Client: The target is the anti-sigma factor antagonist from a Solirubrobacterales bacterium: MQSNFAVETHITGGVVRLALSGELDLVSTPALERAMDELTPEVELIIIDLRAVEFMDSTGLHGVLRAQQRAHDSSQRFALIRGGDQVQRLFELTGVAEGLTIVDSPGELVEAHGTSWRQAETET

The starting nanobody, numbered sequentially along its chain: QVQLQESGGGLVQPGGSLRLSCAASGDISGIDILGWYRQSPGKQRELVATITSAGSTYHVYSVKGRFTISRENAKNAWYLQMNSLKPEDTGVYYCHALDRSLRKSWGQGTQVTVSS

Predicted structure:
Amino acid sequence: MQSNFAVETHITGGVVRLALSGELDLVSTPALERAMDELTPEVELIIIDLRAVEFMDSTGLHGVLRAQQRAHDSSQRFALIRGGDQVQRLFELTGVAEGLTIVDSPGELVEAHGTSWRQAETET
Amino acid sequence: QVQLQESGGGLVQPGGSLRLSCAASGDISGIDILGWYRQSPGKQRELVATITSAGSTYHVYSVKGRFTISRENAKNAWYLQMNSLKPEDTGVYYCHALDRSLRKSWGQGTQVTVSS
Repeated sequence: MQSNFAVETHITGGVVRLALSGELDLVSTPALERAMDELTPEVELIIIDLRAVEFMDSTGLHGVLRAQQRAHDSSQRFALIRGGDQVQRLFELTGVAEGLTIVDSPGELVEAHGTSWRQAETET
Repeated sequence: QVQLQESGGGLVQPGGSLRLSCAASGDISGIDILGWYRQSPGKQRELVATITSAGSTYHVYSVKGRFTISRENAKNAWYLQMNSLKPEDTGVYYCHALDRSLRKSWGQGTQVTVSS
């Protein structure tokens, strides 16, 4: 194992959290895509956890956007746990954040026991 | 620094097509990602499509399959081919470039109006 990039898959009911760590770029983005390939249609919510991502370039950004599109095509909900400043600056400067559900912590995403997400439900 | 200039906007009937162009000048070798954005009256500017220096493309769902972002390296130009246009596509379209130092540049915008 040379790369410091990793994907850890955490499954609870219909919720899958892909915890990314290290650098998401041209070399490592295929690992994210492979993790997405392994998810079943029964998954109801896919969470990409960016908290341990140390760096993301434009290729990594498009990898995340493709993951969102795949989830949408499969009628699966999709959310991100916000990354550090470098990652979030890339999202802000490209304007992609408006099309993504980004939360500050896992506690803002309700587990797949049918409970509505608290922060996502306070849009009134 | 990069200067961007859009062109190709106009009035078109629903179902029609337009091709927008974004010409870049200045220090263009550093552009890492370029995007097309649009702003309808009274609304926020929203992303339409992006293309990276490596040629990877992304289109938002409302335009996927109808719009295609592309690049012509020989002319330092980017395009947005817009097919099957709908009235909700009406707005001012802007190109935006982000370089590898995260410096951003906006064009001045070009009006697209889709009406019957």

Every contact and binding effect here is predicted from modeled structures rather than measured.

Do the binder mutations D32T, I33E and S56H weaken binding?

Consultant: Yes, predicted binding drops sharply. In the starting design, D32 hydrogen-bonds to target S58, I33 rests against that same serine, and S56 hydrogen-bonds to target H62 and R66. The variant has no reliable pose, so I cannot say which mutation hurts.

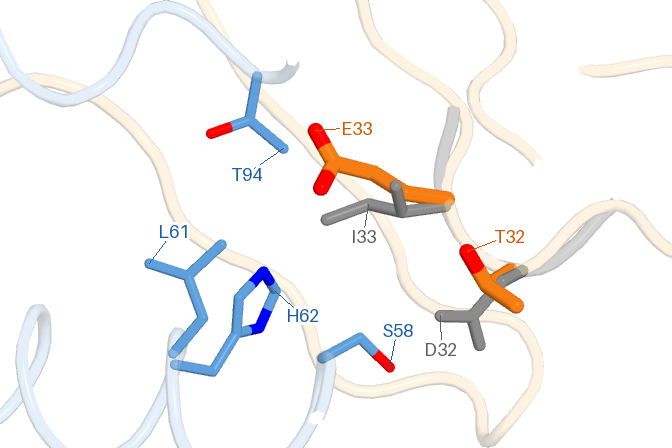
I33E and D32T overlaid on the earlier pose near target S58 and T94, with old side chains gray, new ones orange and target residues blue. The close-ups each come from a single predicted structure, whose polar contacts are dashed; the discussion ignores those that don't recur across predictions.

Client: Tell me whether the T57A, L98G, L102I variant gains or loses affinity.

Consultant: It loses much of its predicted affinity and has no dependable pose. T57 only grazes target H62, but both CDR3 leucines lie against target L93. Glycine has no side chain, so it may leave a gap in that hydrophobic patch.

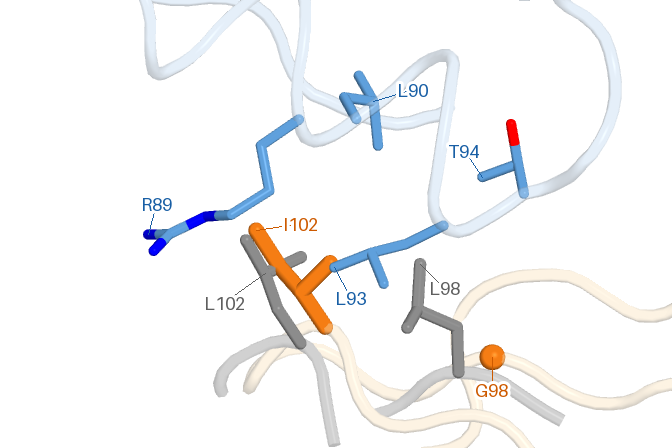
L102I and L98G beside target R89, L90, L93 and T94.

Client: How would you describe the impact of I51H, L98Y and L102G?

Consultant: Strongly negative, most likely, with no clear binding mode. I51 hardly meets target H62, so I suspect the leucine replacements, one of which removes the side chain lying against target R89 and L93.

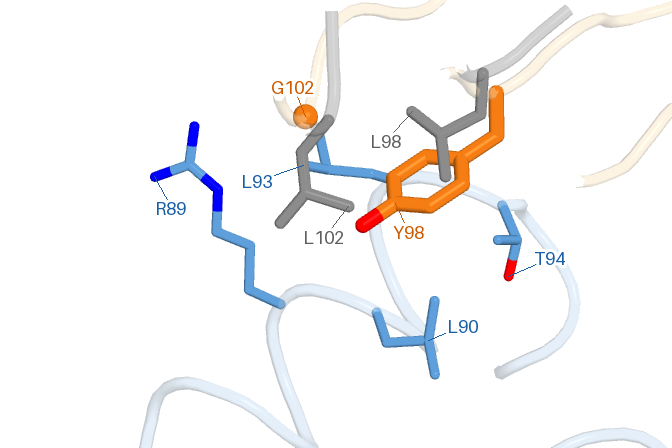
L98Y and L102G beside target R89 and L93.

Client: Does L98F alone show enhanced affinity over the running best?

Consultant: No, predicted affinity is greatly diminished. L98 contacts target L93, while the variant cannot be placed reliably. Phenylalanine is also hydrophobic, which suggests that size and shape matter here.

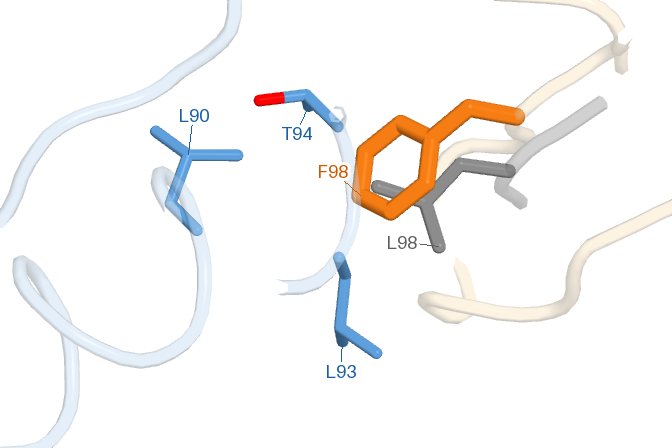
L98F beside target L90, L93 and T94.

Client: Do S56A, H59F and L102Q weaken binding?

Consultant: Yes, severely in the model, leaving the pose uncertain. Alanine lacks the hydroxyl that S56 offers target H62 and R66, and glutamine makes a hydrophobic contact position polar. Either could hurt. H59 bonds to target Q69 through its backbone, so its side chain may matter less.

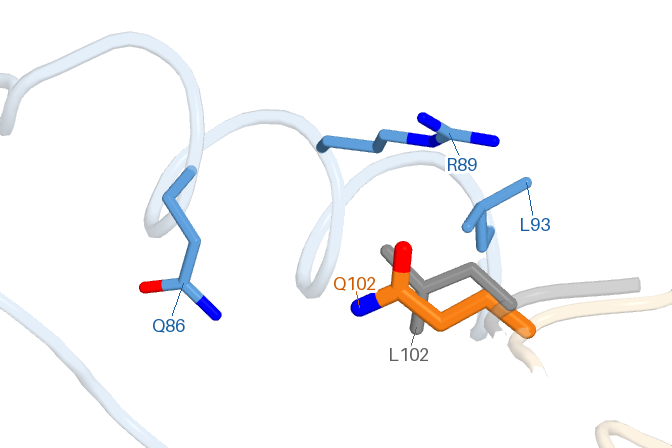
L102Q beside target Q86, R89 and L93.

Client: Tell me whether the I28T variant gains or loses affinity.

Consultant: Neither; predicted affinity is about the same. Neither residue at this CDR1 position keeps in contact with the target. The starting design remains the running best.

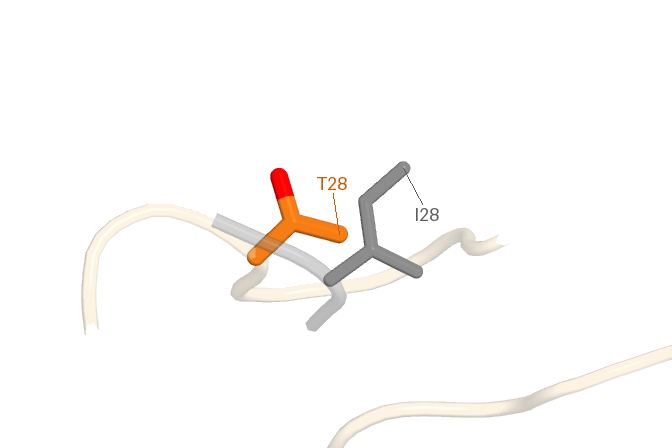
I28T, with no target residue near enough to draw.

Client: How would you describe the impact of D32S, T57E and Y58F?

Consultant: Very negative, most likely. D32S shortens a hydrogen-bond partner of target S58, T57E adds charge near target H62, and Y58F trims the ring that meets target H62, L65 and Q69. Without a trustworthy pose, the cause stays open.

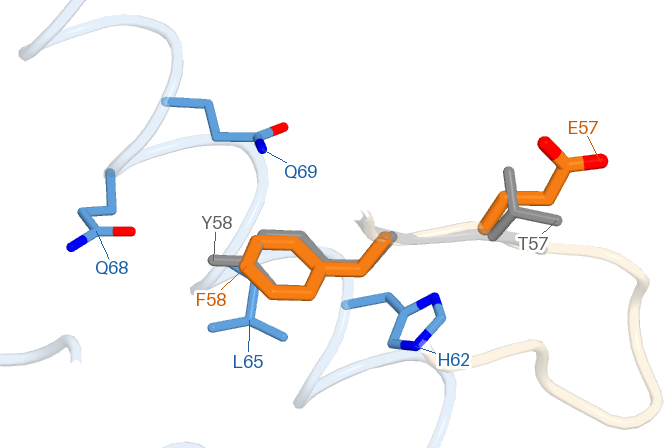
Y58F and T57E overlaid on the earlier pose near target H62, L65 and Q69.

Client: Does the T52K, L98F, L102F variant show enhanced affinity?

Consultant: No, computed affinity is far lower, with no convincing pose. A long, charged lysine replaces the threonine against target S58 and H62, and both leucines become aromatic. L98F is damaging alone, so it may be explanation enough.

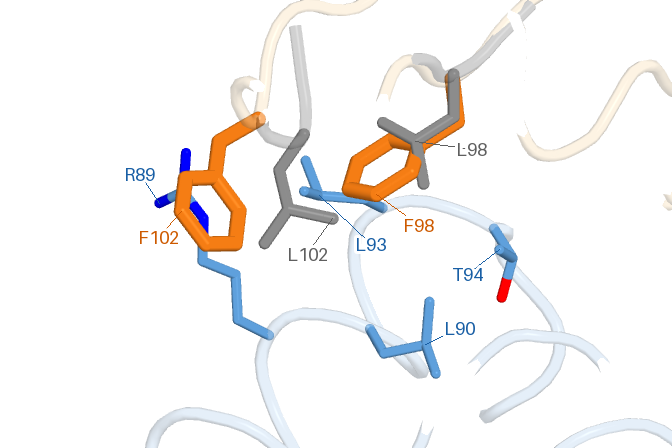
L102F and L98F overlaid on the earlier pose near target R89 and L93.

Client: Does L102M weaken binding?

Consultant: No, predicted binding looks unaffected. Leucine contacts target R89 and L93, whereas methionine reaches target Q86, L90 and L93. Its flexible hydrophobic chain seems to make an even trade, and the running best keeps leucine.

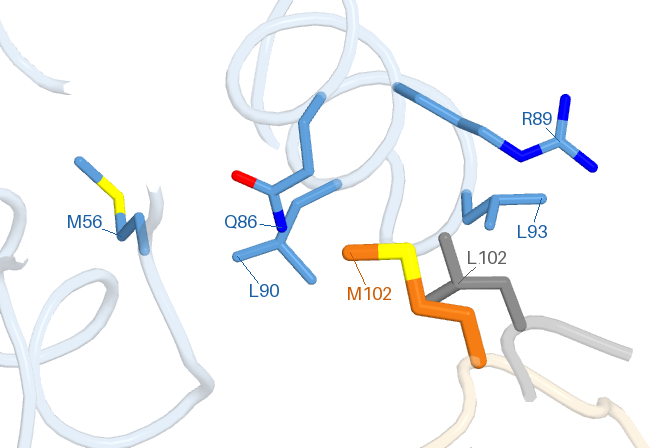
L102M beside target Q86, R89, L90 and L93.

Client: Tell me whether the I51N, Y58F, L98Y variant gains or loses affinity.

Consultant: It loses affinity in the prediction. Position 51 stays marginal, F58 meets target L65 and R66, and Y98 spreads across target L90, L93 and T94. Binder Y37 and H96 gain contacts too, but H59 loses its bond to target Q69, and L102 leaves target R89. The new contacts apparently do not make up for what is disturbed.

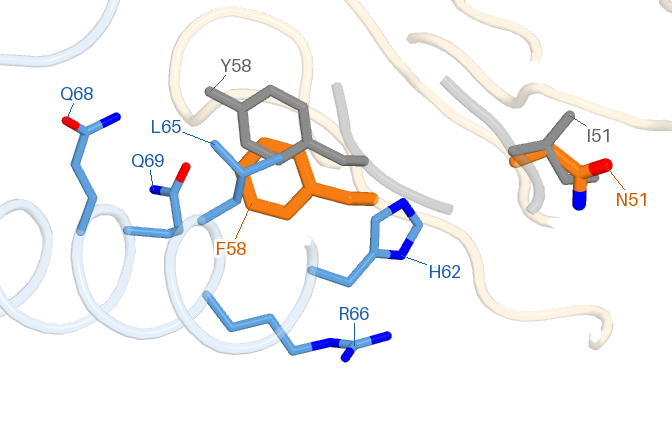
Y58F and I51N near target H62, L65, R66 and Q69.

Client: How would you describe the impact of D32P, S56F and L98K?

Consultant: Heavily negative, most likely, and no firm pose emerges. The side chains that hydrogen-bond to target S58, H62 and R66 are gone, and a charge replaces the leucine beside target L93. Any of these could contribute.

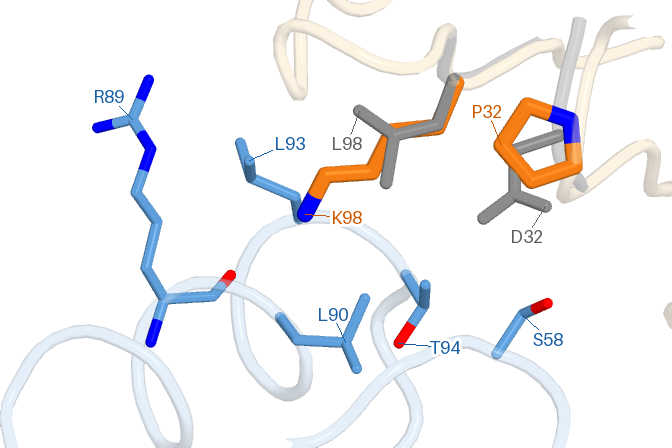
L98K and D32P overlaid on the earlier pose near target S58 and L93.

Client: Does the G30S, T52I, Y58F variant show enhanced affinity over the running best?

Consultant: Yes, predicted affinity is enhanced, and it becomes the running best. Position 30 makes no lasting contact. I52 meets target S58 and H62 as threonine does, while F58 keeps target L65 and Q69 but leaves H62. Binder T50 also loses its hydrogen bond to that histidine. More hydrophobic packing may outweigh those losses, though no single mutation can take the credit.

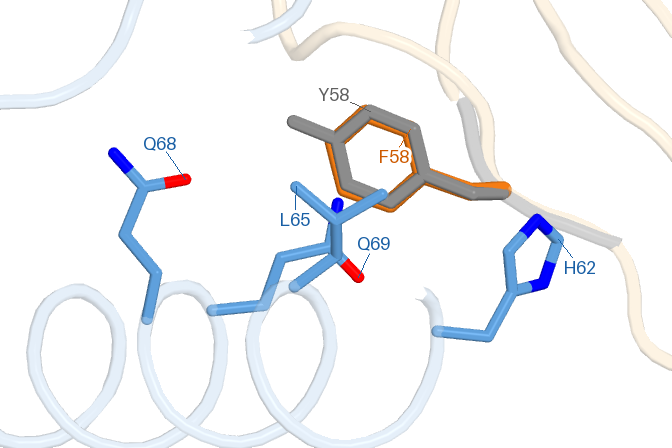
Y58F beside target H62, L65 and Q69.

Client: On that background, do I33T, S56R and L102I weaken binding?

Consultant: Yes, the predicted loss is large, and the pose is unresolved. I33 now contacts target S58 and T94, and threonine offers less hydrophobic surface. Arginine at 56 might crowd target H62 and repel target R66, while isoleucine at 102 changes the shape facing target L93.

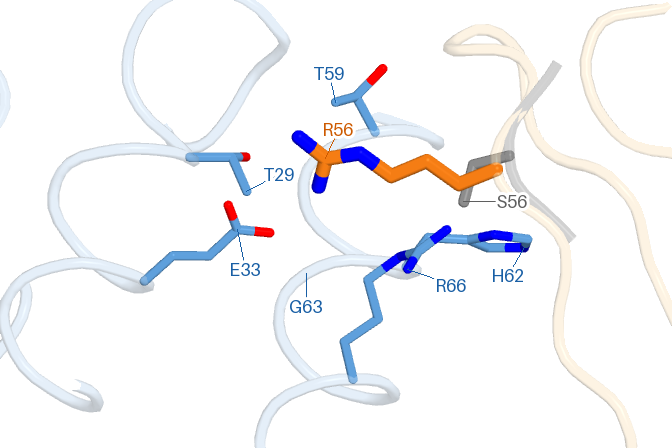
S56R overlaid on the earlier pose near target T59, H62 and R66.

Client: Tell me whether the K104Q variant gains or loses affinity.

Consultant: It gains predicted affinity, so K104Q joins the running best. Lysine and glutamine both just brush target L93, so the contacts do not explain the gain. Removing a positive charge might help, but that is conjecture.

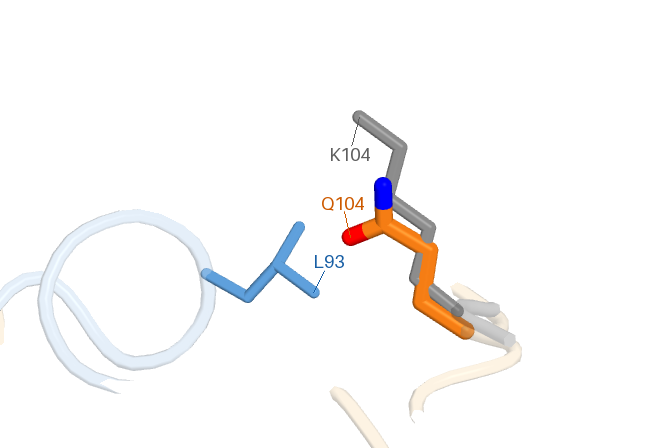
K104Q near target L93.

Client: How would you describe the impact of D32L, F58I and H96F?

Consultant: Sharply negative, most likely, with no credible pose. Leucine cannot reproduce the hydrogen bond from D32 to target S58, isoleucine lacks the ring that meets target L65 and Q69, and H96F adds bulk near target L93. Their effects cannot be separated.

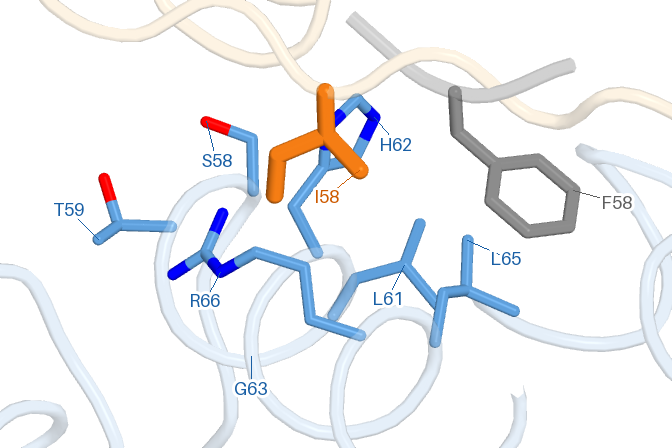
F58I overlaid on the earlier pose near target H62, L65 and R66.

Client: Does the S56Q variant show enhanced affinity over the running best?

Consultant: No, modeled affinity is much diminished. Serine hydrogen-bonds to target H62 and R66, whereas glutamine only skims them and target T59. Binder Y61 also loses hydrogen bonds to target Q69 and H72. Polarity alone seems insufficient, and the site probably needs a short side chain.

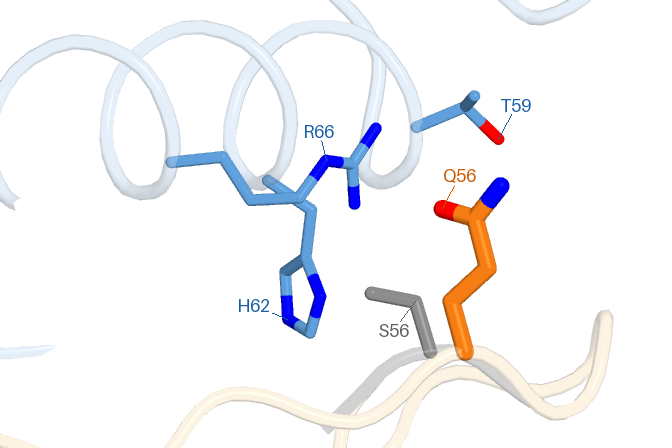
S56Q beside target T59, H62 and R66.

Client: Do D32S, T57S and H59L weaken binding?

Consultant: Yes, by a wide predicted margin. Position 57 stays peripheral, and L59 retains the backbone bond to target Q69. The clearest change is that S32 loses the hydrogen bond to target S58, which points toward aspartate's importance without isolating it.

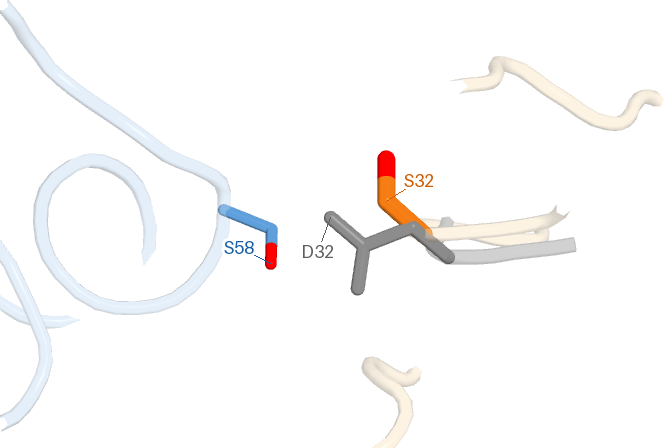
D32S beside target S58.

Client: Tell me whether the I52L variant gains or loses affinity.

Consultant: It is expected to lose affinity. Isoleucine in the running best touches target S58, T59 and H62, while leucine misses T59. Binder F58 gains contact with target H62, but binder I33, S56 and Y61 each give up an interaction. The two side chains are isomers, so branching close to the backbone probably fits better.

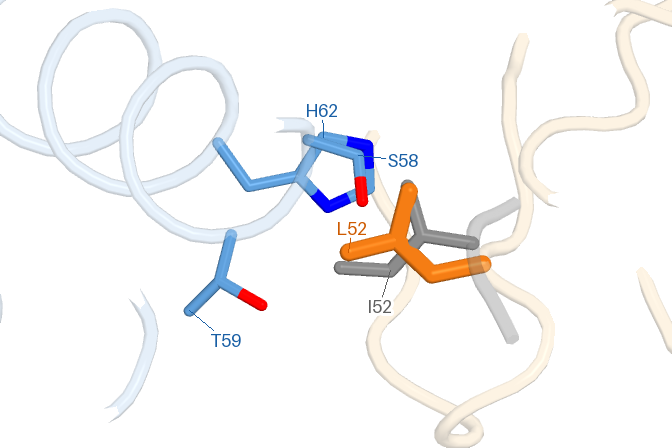
I52L beside target S58, T59 and H62.

Client: How would you describe the impact of I51V, L98S and L102I?

Consultant: Strongly negative, most likely. Position 51 remains marginal, S98 loses steady contact, and I102 keeps target L93 but not R89 or L90. Binder Q104 settles against target L93, while binder I33 and S56 lose packing. Poorer coverage of the hydrophobic patch is a plausible cause.

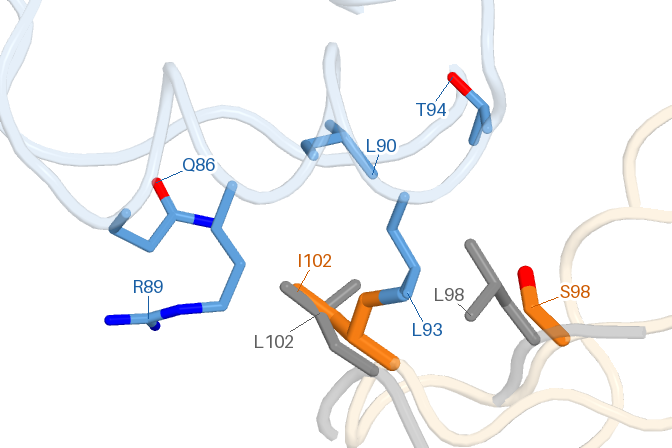
L102I and L98S beside target R89, L90 and L93.

Client: Which design is best overall?

Consultant: The one carrying G30S, T52I, Y58F and K104Q: QVQLQESGGGLVQPGGSLRLSCAASGDISSIDILGWYRQSPGKQRELVATIISAGSTFHVYSVKGRFTISRENAKNAWYLQMNSLKPEDTGVYYCHALDRSLRQSWGQGTQVTVSS

It is predicted to bind far better than the start, with a confidently modeled interface.

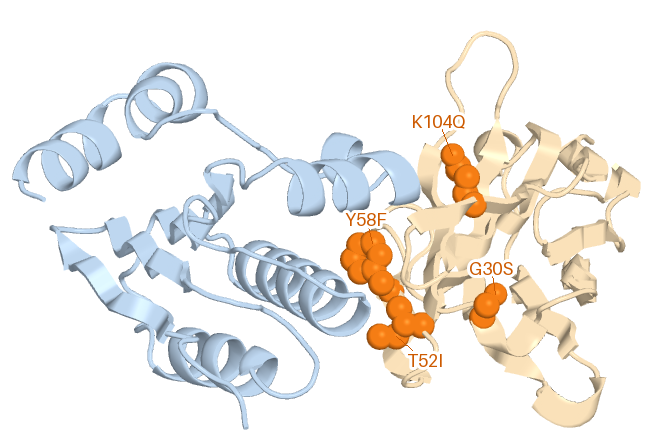
The final complex, with the target pale blue, the binder pale orange and the mutated side chains as orange spheres.

Client: What does this target want from a binder?

Consultant: The predictions favor a close fit along two helical stretches. On the first, they favor binder D32 hydrogen-bonding to target S58, with I33 alongside, a beta-branched I52 against target S58, T59 and H62, and a small, polar S56 bonding to target H62 and R66. Farther along, aromatic F58 covers target L65 and Q69, and the backbone of binder H59 bonds to that glutamine. The framework contributes too: Y61 engages target Q69, H72 and D73, and binder K64 forms a salt bridge with that aspartate.

On the second stretch, they favor binder Y37 against target T94, leucine at 98 against target L93, and leucine or methionine at 102 beside it.

They disfavor phenylalanine at 98, glutamine at 56 and leucine at 52. Other replacements at 98 and 56, and all those tried at 32, also fare poorly, though only in combination with other mutations.